Scientist: The target is a bacterial ribosome-associated protein: MPGMGFSYPGGVHETFVLSTDYIALCDLLKYCGVTDTGGEAKQLVAAGLVMVDGEVELRKARKIRAGQTVTGDGFEIEVEG

The starting binder is a nanobody: QVQLVESGGGLVQAGDSLRLSCAASGRTSILDKDGWFRQALGKEREFVAVIKNLNGSTYYTDSVKGRFTISRDNAKNTVYLQMNSLKPEDTAVYYCARAQGGNISLFLKGGGIDYWGQGTQVTVSS

Here is the predicted structure of the unmutated complex.
Amino acid sequence: MPGMGFSYPGGVHETFVLSTDYIALCDLLKYCGVTDTGGEAKQLVAAGLVMVDGEVELRKARKIRAGQTVTGDGFEIEVEG
Amino acid sequence: QVQLVESGGGLVQAGDSLRLSCAASGRTSILDKDGWFRQALGKEREFVAVIKNLNGSTYYTDSVKGRFTISRDNAKNTVYLQMNSLKPEDTAVYYCARAQGGNISLFLKGGGIDYWGQGTQVTVSS
């Protein structure tokens, strides 16, 4: 399984496979290791440093679904079903 | 693409203070963790202190708590380690380290470090 979801040095680059219909944006960031805590994830989102499908997202609990891509400085998460 | 340069090491007597500096050049992210490790002669490199750029949270190894303080000057892209009440046991080469992302528990174990400085010697005589 090398290569799929492989993290590069200096960041988080992976594919997240949903086990549910969606995941809240801040939970996704924590589960993928972008931040250490949910509070840090909420801080990152509130600061406008997280994009969903190329657009800045400010809603911490934005529902993220299969087919969406979550990005920022040092991370890229492709969400799949 | 990132360089870390330590300074401030030297020879001091027990009880003295030193301040180490780690100047970073190149790209910086709010997700960066910057910290210090040290390696005494004949021993493995060990974690000393870390600060998160995101929120300023700090973590210290037990043997330095209350004596060492890590801080960051964002304008200068520089991390400091203020070392007070130095003991002979603090003698080591001190290395600055940066992790770009990753979790804190991995950093504390010396994992996920993307950049290391060259090291600066601190020698504490009794």

Where do they meet?

Colleague: The target site combines acidic D36, E40 and D73, a hydrophobic patch around V34, L44 and F75, and loops at Y8 to G11 and around G33. All structures and outcomes here are computed, so statements about binding reflect predicted interface quality, untested by experiment. Numbering is sequential along each chain, with no antibody scheme, and each variant is compared with the best design so far, the template.

Scientist: Briefly: S29N in the binder's CDR1, and binding?

Colleague: No real effect is predicted. Serine only grazes target D73, while asparagine rests against it and hydrogen bonds to its side chain and backbone. The added contacts bring no evident benefit, so the starting design remains the template.

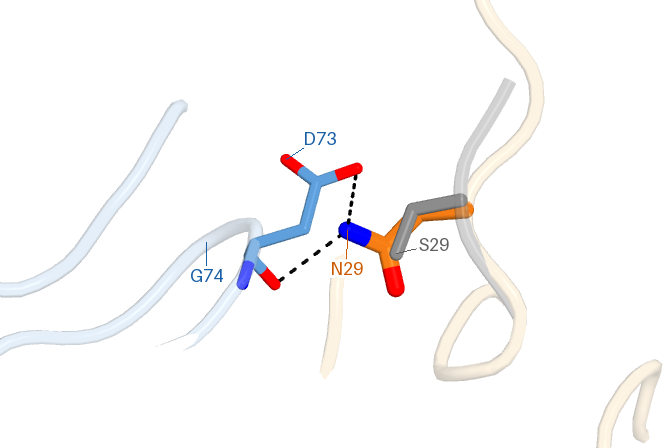
S29N beside target D73 and G74, with the old side chain gray, the new one orange and target residues blue. Throughout, dashed lines are the polar contacts of just the one model drawn; only those that persist from model to model count as bonds in the text.

Scientist: How would binding shift if the binder took on L54E in CDR2?

Colleague: It would likely weaken sharply. Leucine lies against target E40 and Q43, with a backbone hydrogen bond to Q43, but the variant has no reliable bound arrangement. A negative charge next to E40 is probably repelled.

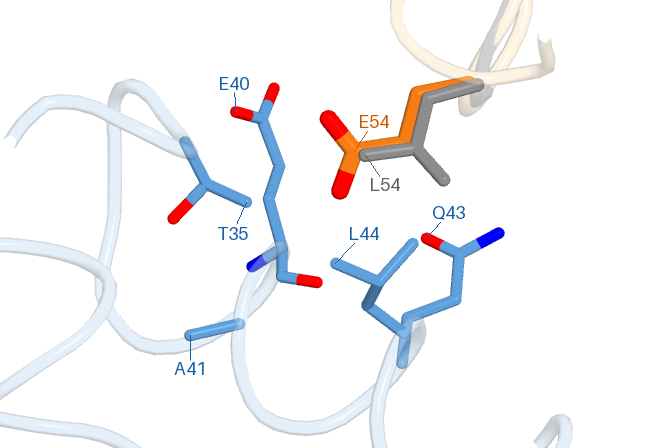
L54E overlaid on the template's pose, near target E40, Q43 and L44.

Scientist: Can you tell me whether K33Y in CDR1, together with L54S, improves or worsens binding?

Colleague: Worsens it greatly in the prediction, leaving no trustworthy pose. Tyrosine cannot replace the lysine's salt bridge to target D36, and serine offers little of the leucine's packing surface. Either loss, or both, could be responsible.

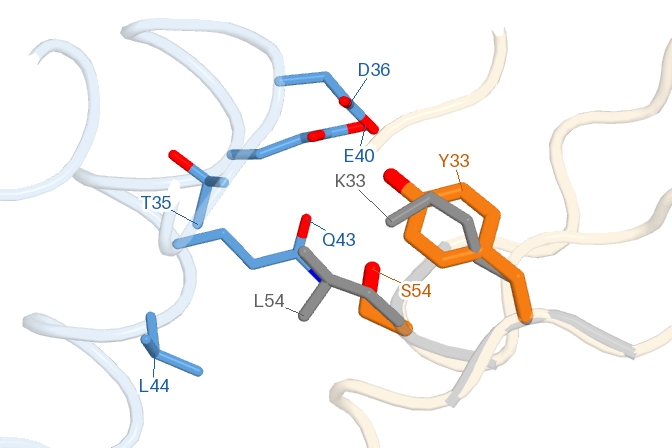
K33Y and L54S overlaid on the template's pose, near target D36, E40 and Q43.

Scientist: Q100R with I104V, both in CDR3, and binding?

Colleague: About the same, as modelled. Glutamine skims target G10 and G11, and arginine is similarly loose near G11 and G74. Valine preserves the isoleucine's packing and backbone hydrogen bond with target D36. Neither mutation is kept.

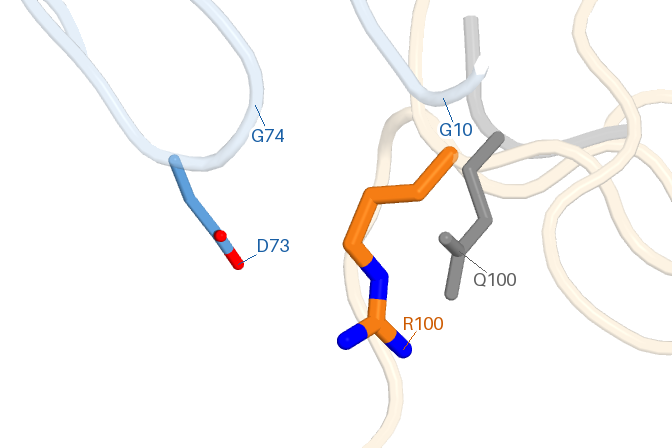
Q100R with target G10, D73 and G74.

Scientist: How would binding shift with Q100R and N103R, also in CDR3?

Colleague: It would probably strengthen. R100 now packs against target G10. N103 hardly reaches target D36, whereas R103 hydrogen bonds to the target's Y31 backbone and lies on G33. Binder G102 also gains a backbone-to-backbone hydrogen bond with target G33. Arginine's length plausibly helps it reach exposed backbone, though this pair doesn't separate the two contributions. Both mutations enter the template.

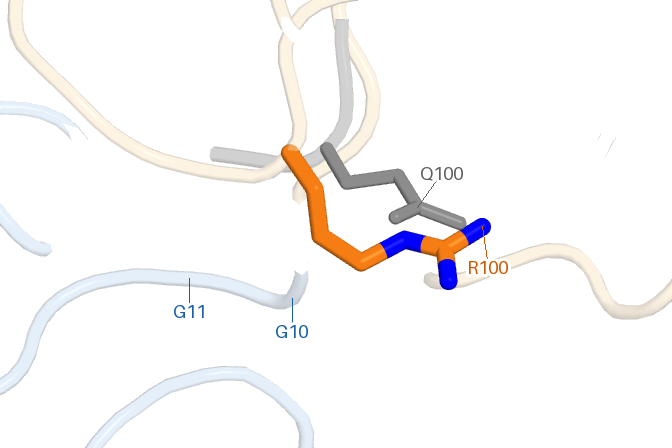
Q100R with target G10 and G11.

Scientist: Does R27H in CDR1, with K52Y in CDR2, improve or worsen binding?

Colleague: Worsens it, by prediction. R27 forms a salt bridge with target D73, and K52 with target D36 and E40. Histidine and tyrosine still pack and hydrogen bond at D73 and D36 respectively, and binder S29 and R100 pick up contacts, but those salt bridges disappear. These acids seem to prefer positively charged partners.

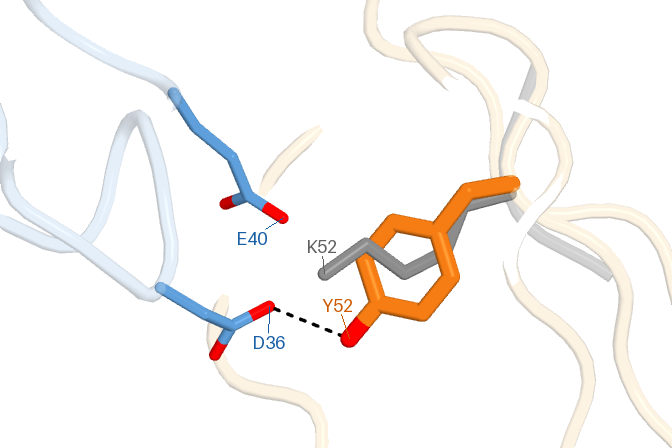
K52Y with target D36 and E40.

Scientist: Briefly: R103S and binding?

Colleague: It is predicted to impair it. Serine only brushes target G33 and D36, giving up the arginine's packing and its hydrogen bond to the target's Y31 backbone. This single mutation shows that R103 contributes in the model, probably through its reach.

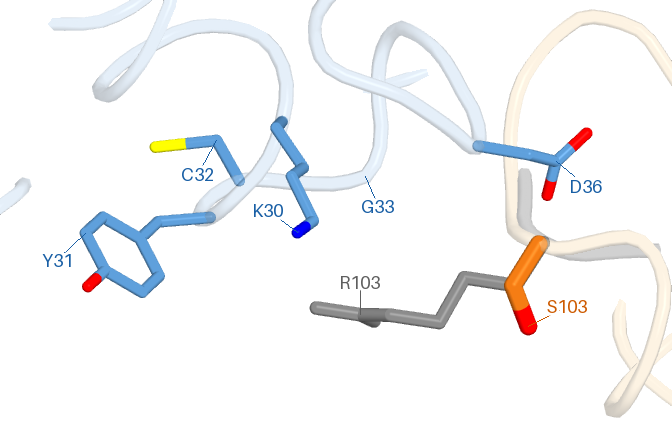
R103S with target Y31, G33 and D36.

Scientist: How would binding shift if the binder took on I104M?

Colleague: It would probably not shift. Methionine keeps the backbone hydrogen bond to target D36 but loses the packing there, while binder S29 gains a hydrogen bond to target D73. The backbone may matter more than the side chain at 104. The template retains isoleucine.

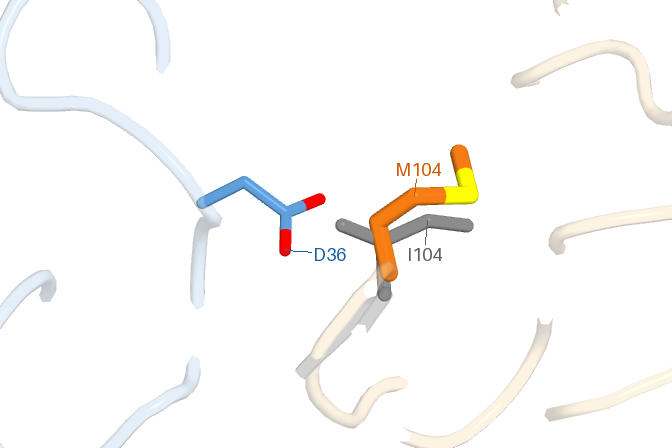
I104M with target D36.

Scientist: Can you tell me whether G102L in CDR3 improves or worsens binding?

Colleague: It is expected to worsen it severely. Glycine's backbone hydrogen bonds to that of target G33, and with leucine no convincing pose emerges. Such a close approach may leave no room for a side chain, or the loop may need a bend that glycine adopts more easily.

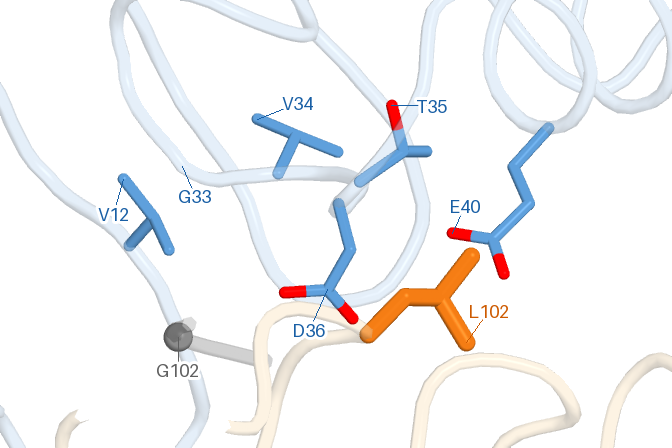
G102L overlaid on the template's pose, near target G33, V34 and D36.

Scientist: And G101V in the same loop, combined with R103S?

Colleague: That impairs predicted binding. Glycine makes only faint contact with target V12 and G33, while valine packs against G11 and V12. However, the R103 contacts go, as does the salt bridge from binder K33 to target D36. Since R103S is unfavorable alone, valine's own effect is unclear.

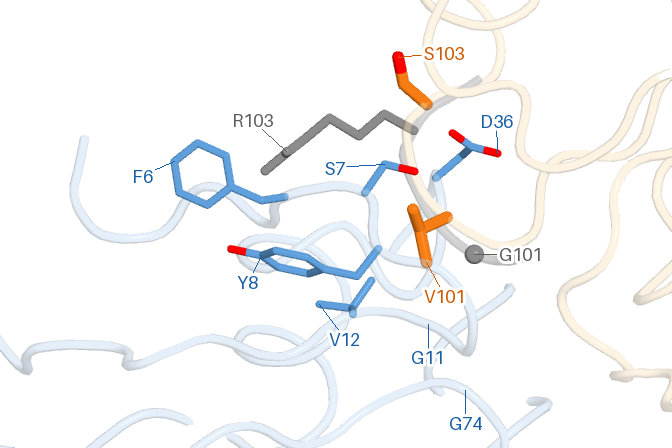
G101V and R103S with target Y8, G11, V12 and D36.

Scientist: How would binding shift with L31N in CDR1?

Colleague: It would likely weaken. Leucine sits against target V34, L44 and F75, which asparagine scarcely reaches, and binder G102 loses its hydrogen bond to target G33. A smaller, polar side chain appears poorly suited to this hydrophobic patch.

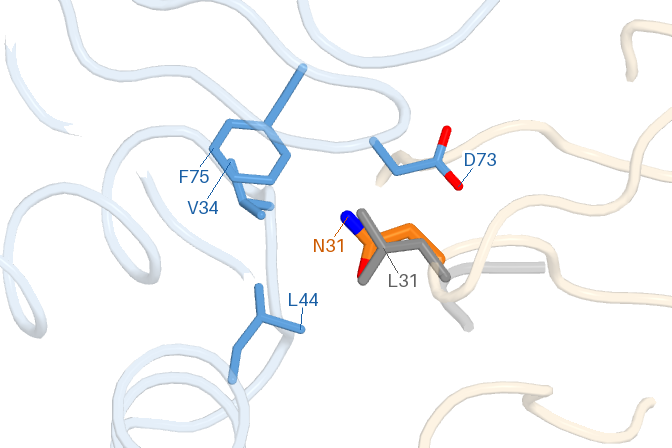
L31N with target V34, L44, D73 and F75.

Scientist: Does N55F in CDR2 improve or worsen binding?

Colleague: Worsens it, as modelled. Asparagine's hydrogen bond to target E40 gives way to ring packing against E40 and Q43. The binder shifts, and its G102 loses the bond to target G33. A carboxylate is probably better served by a compact hydrogen bond donor than by a bulky nonpolar ring.

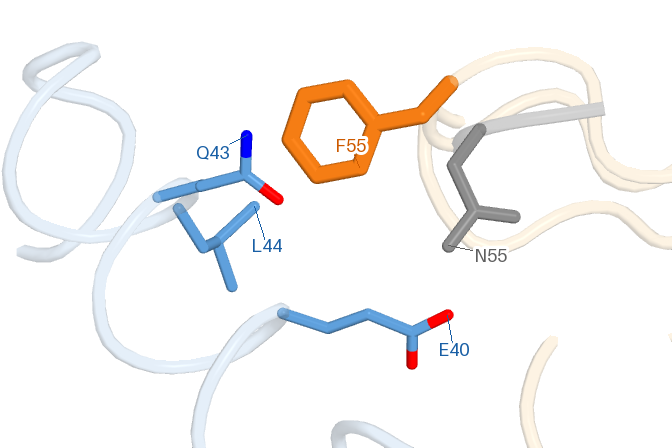
N55F with target E40, Q43 and L44.

Scientist: Briefly: I104V alone, and binding?

Colleague: No appreciable effect is predicted. Valine makes the same backbone hydrogen bond and packing with target D36, so isoleucine's extra carbon seems dispensable. Binder R103 adds a hydrogen bond to the target's K30 backbone without clear benefit. The template is unchanged.

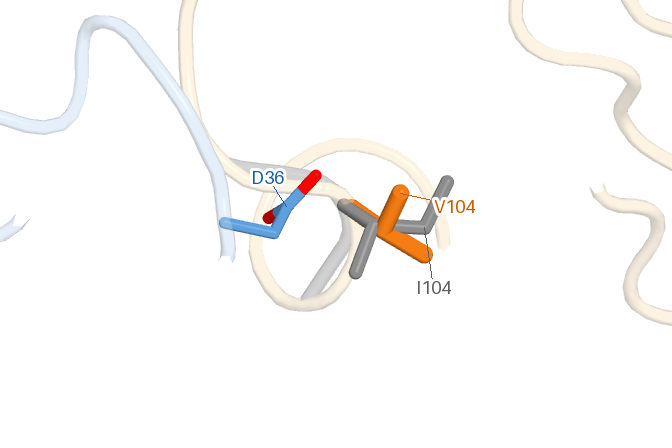
I104V with target D36.

Scientist: How would binding shift if the binder took on S29G?

Colleague: It would probably strengthen. Serine and glycine both merely graze target D73, so direct contact doesn't explain it. Neighboring binder I30 gains packing against target L44, although binder G102 loses its bond to target G33. Glycine may let CDR1 settle more comfortably on the hydrophobic patch. S29G joins the template.

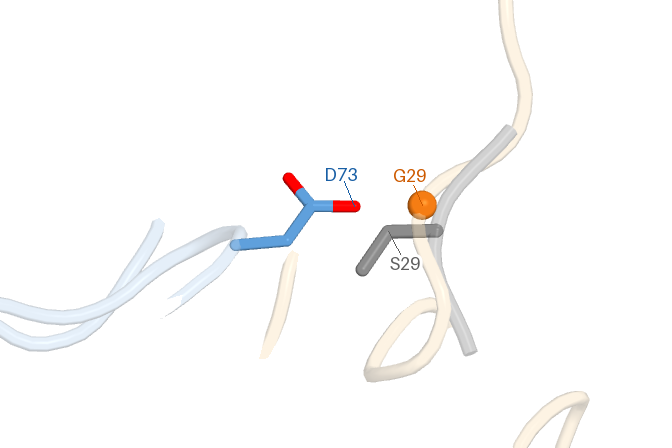
S29G with target D73.

Scientist: Can you tell me whether R100I with Y115S, both in CDR3, improves or worsens binding?

Colleague: Neither; the prediction looks neutral. Arginine packs against target G10 and shares a backbone hydrogen bond with G11, while isoleucine packs against both without that bond. Serine gives up the tyrosine's marginal contact with target Y8, and binder I30 loses its packing on target L44. A charge at 100 seems optional, at least in this pair. Neither mutation is carried forward.

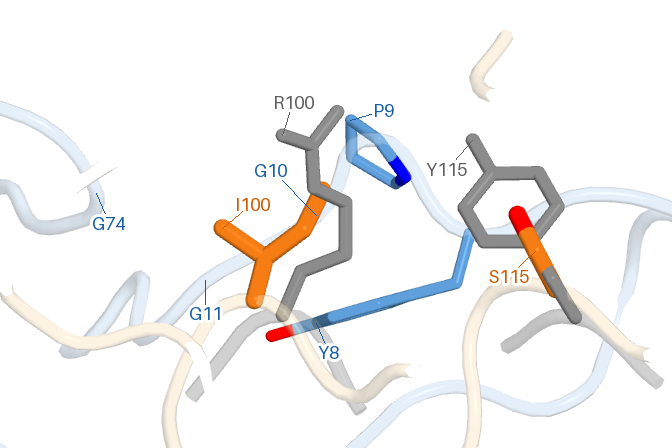
R100I and Y115S with target Y8, P9, G10 and G11.

Scientist: L31I and binding?

Colleague: Improves it, in the prediction. In the current template, leucine contacts target L44 and F75; isoleucine holds both and adds V34 and G74. The two are equal in size and both hydrophobic, so branching nearer the backbone probably fits this surface better. The template now carries I31.

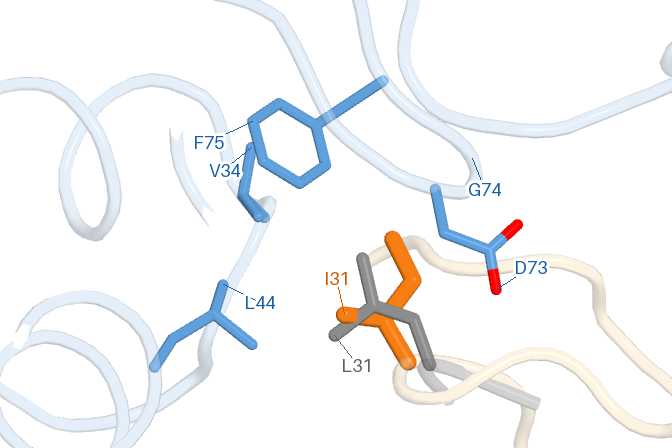
L31I with target V34, L44, G74 and F75.

Scientist: How would binding shift with G29R?

Colleague: It would likely weaken. Where glycine hardly meets target D73, arginine forms a salt bridge with it and packs against D73 and G74. But binder I31 loses its packing on target V34. The new charge pair may come at the expense of the neighboring hydrophobic fit.

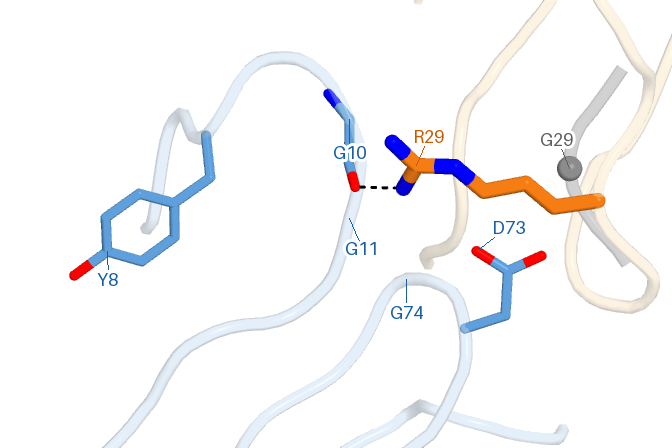
G29R with target Y8, D73 and G74.

Scientist: Does G101F improve or worsen binding?

Colleague: It is expected to worsen it. Glycine lies lightly by target V12, whereas phenylalanine reaches V34 and L44, and the binder moves. Binder L54 and R100 gain contacts, but R27 loses its salt bridge to target D73, and binder I30 and I31 come off target L44 and V34 respectively. The ring seems to compete with CDR1 for the same patch.

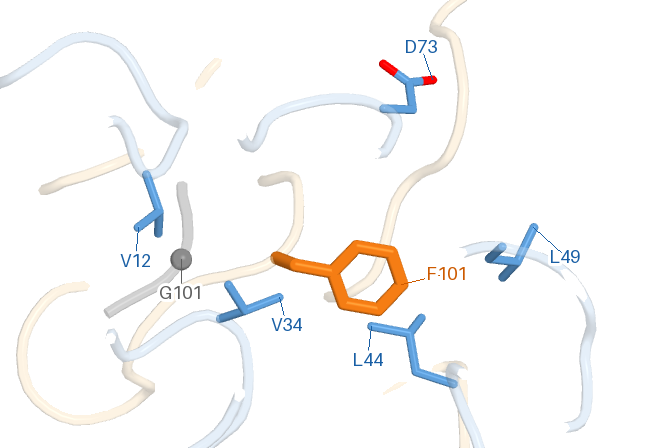
G101F with target V12, V34, L44 and D73.

Scientist: Briefly: I104V with Y115D, and binding?

Colleague: It is predicted to impair it badly, with no dependable pose. In the template, I104 contacts target D36, and Y115 only skirts target P9, so the contacts don't explain so large a drop. Because I104V is neutral in an earlier template, suspicion falls on the aspartate, perhaps for bringing negative charge toward an acidic site, but no variant isolates it.

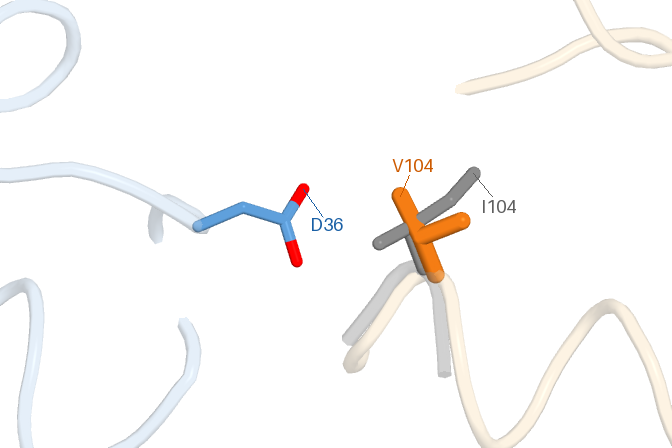
I104V overlaid on the template's pose, beside target D36.

Scientist: Which design comes out best overall?

Colleague: The one carrying S29G, L31I, Q100R and N103R: QVQLVESGGGLVQAGDSLRLSCAASGRTGIIDKDGWFRQALGKEREFVAVIKNLNGSTYYTDSVKGRFTISRDNAKNTVYLQMNSLKPEDTAVYYCARARGGRISLFLKGGGIDYWGQGTQVTVSS

Its predicted binding is far better than the starting design's, and the modelled interface is moderately confident.

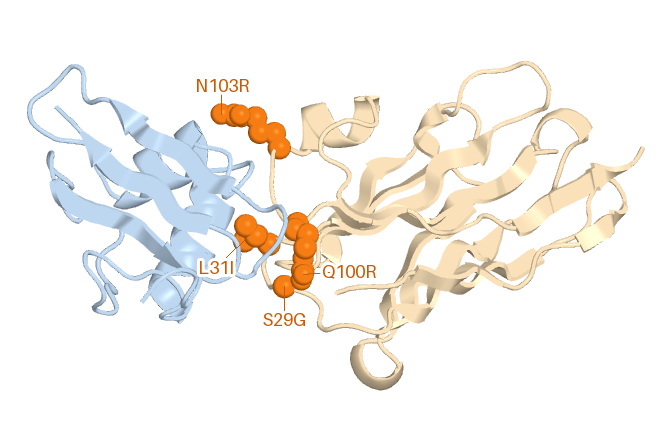
The final complex, with the target pale blue, the binder pale orange and the side chains that differ from the start as orange spheres.

Scientist: So what does this target want from a binder?

Colleague: The predictions favor a well-fitted hydrophobic contact alongside partners for the acids. Binder I31 covers target V34, L44, G74 and F75, with binder I30 also on L44 and glycine preferred at 29. Positive side chains at binder 27, 33 and 52 pair with target D73, D36, and D36 plus E40 respectively. In CDR2, L54 supplies packing against target E40 and Q43, and N55 a hydrogen bond to E40.

In CDR3, they favor glycines at 101 and 102 and a long donor, arginine, at 103 to reach the target's Y31 backbone. Binder R100 ends up against target Y8, with a backbone bond to G11, though that position appears more tolerant. So does 104, where isoleucine, valine and methionine all keep the backbone bond to target D36.

They argue against an acid at 54 and possibly 115, a polar residue at 31, bulk at 29, 55, 101 or 102, and trading salt bridges for aromatic rings. Extra contacts are not expected to help when they displace the ones CDR1 already makes.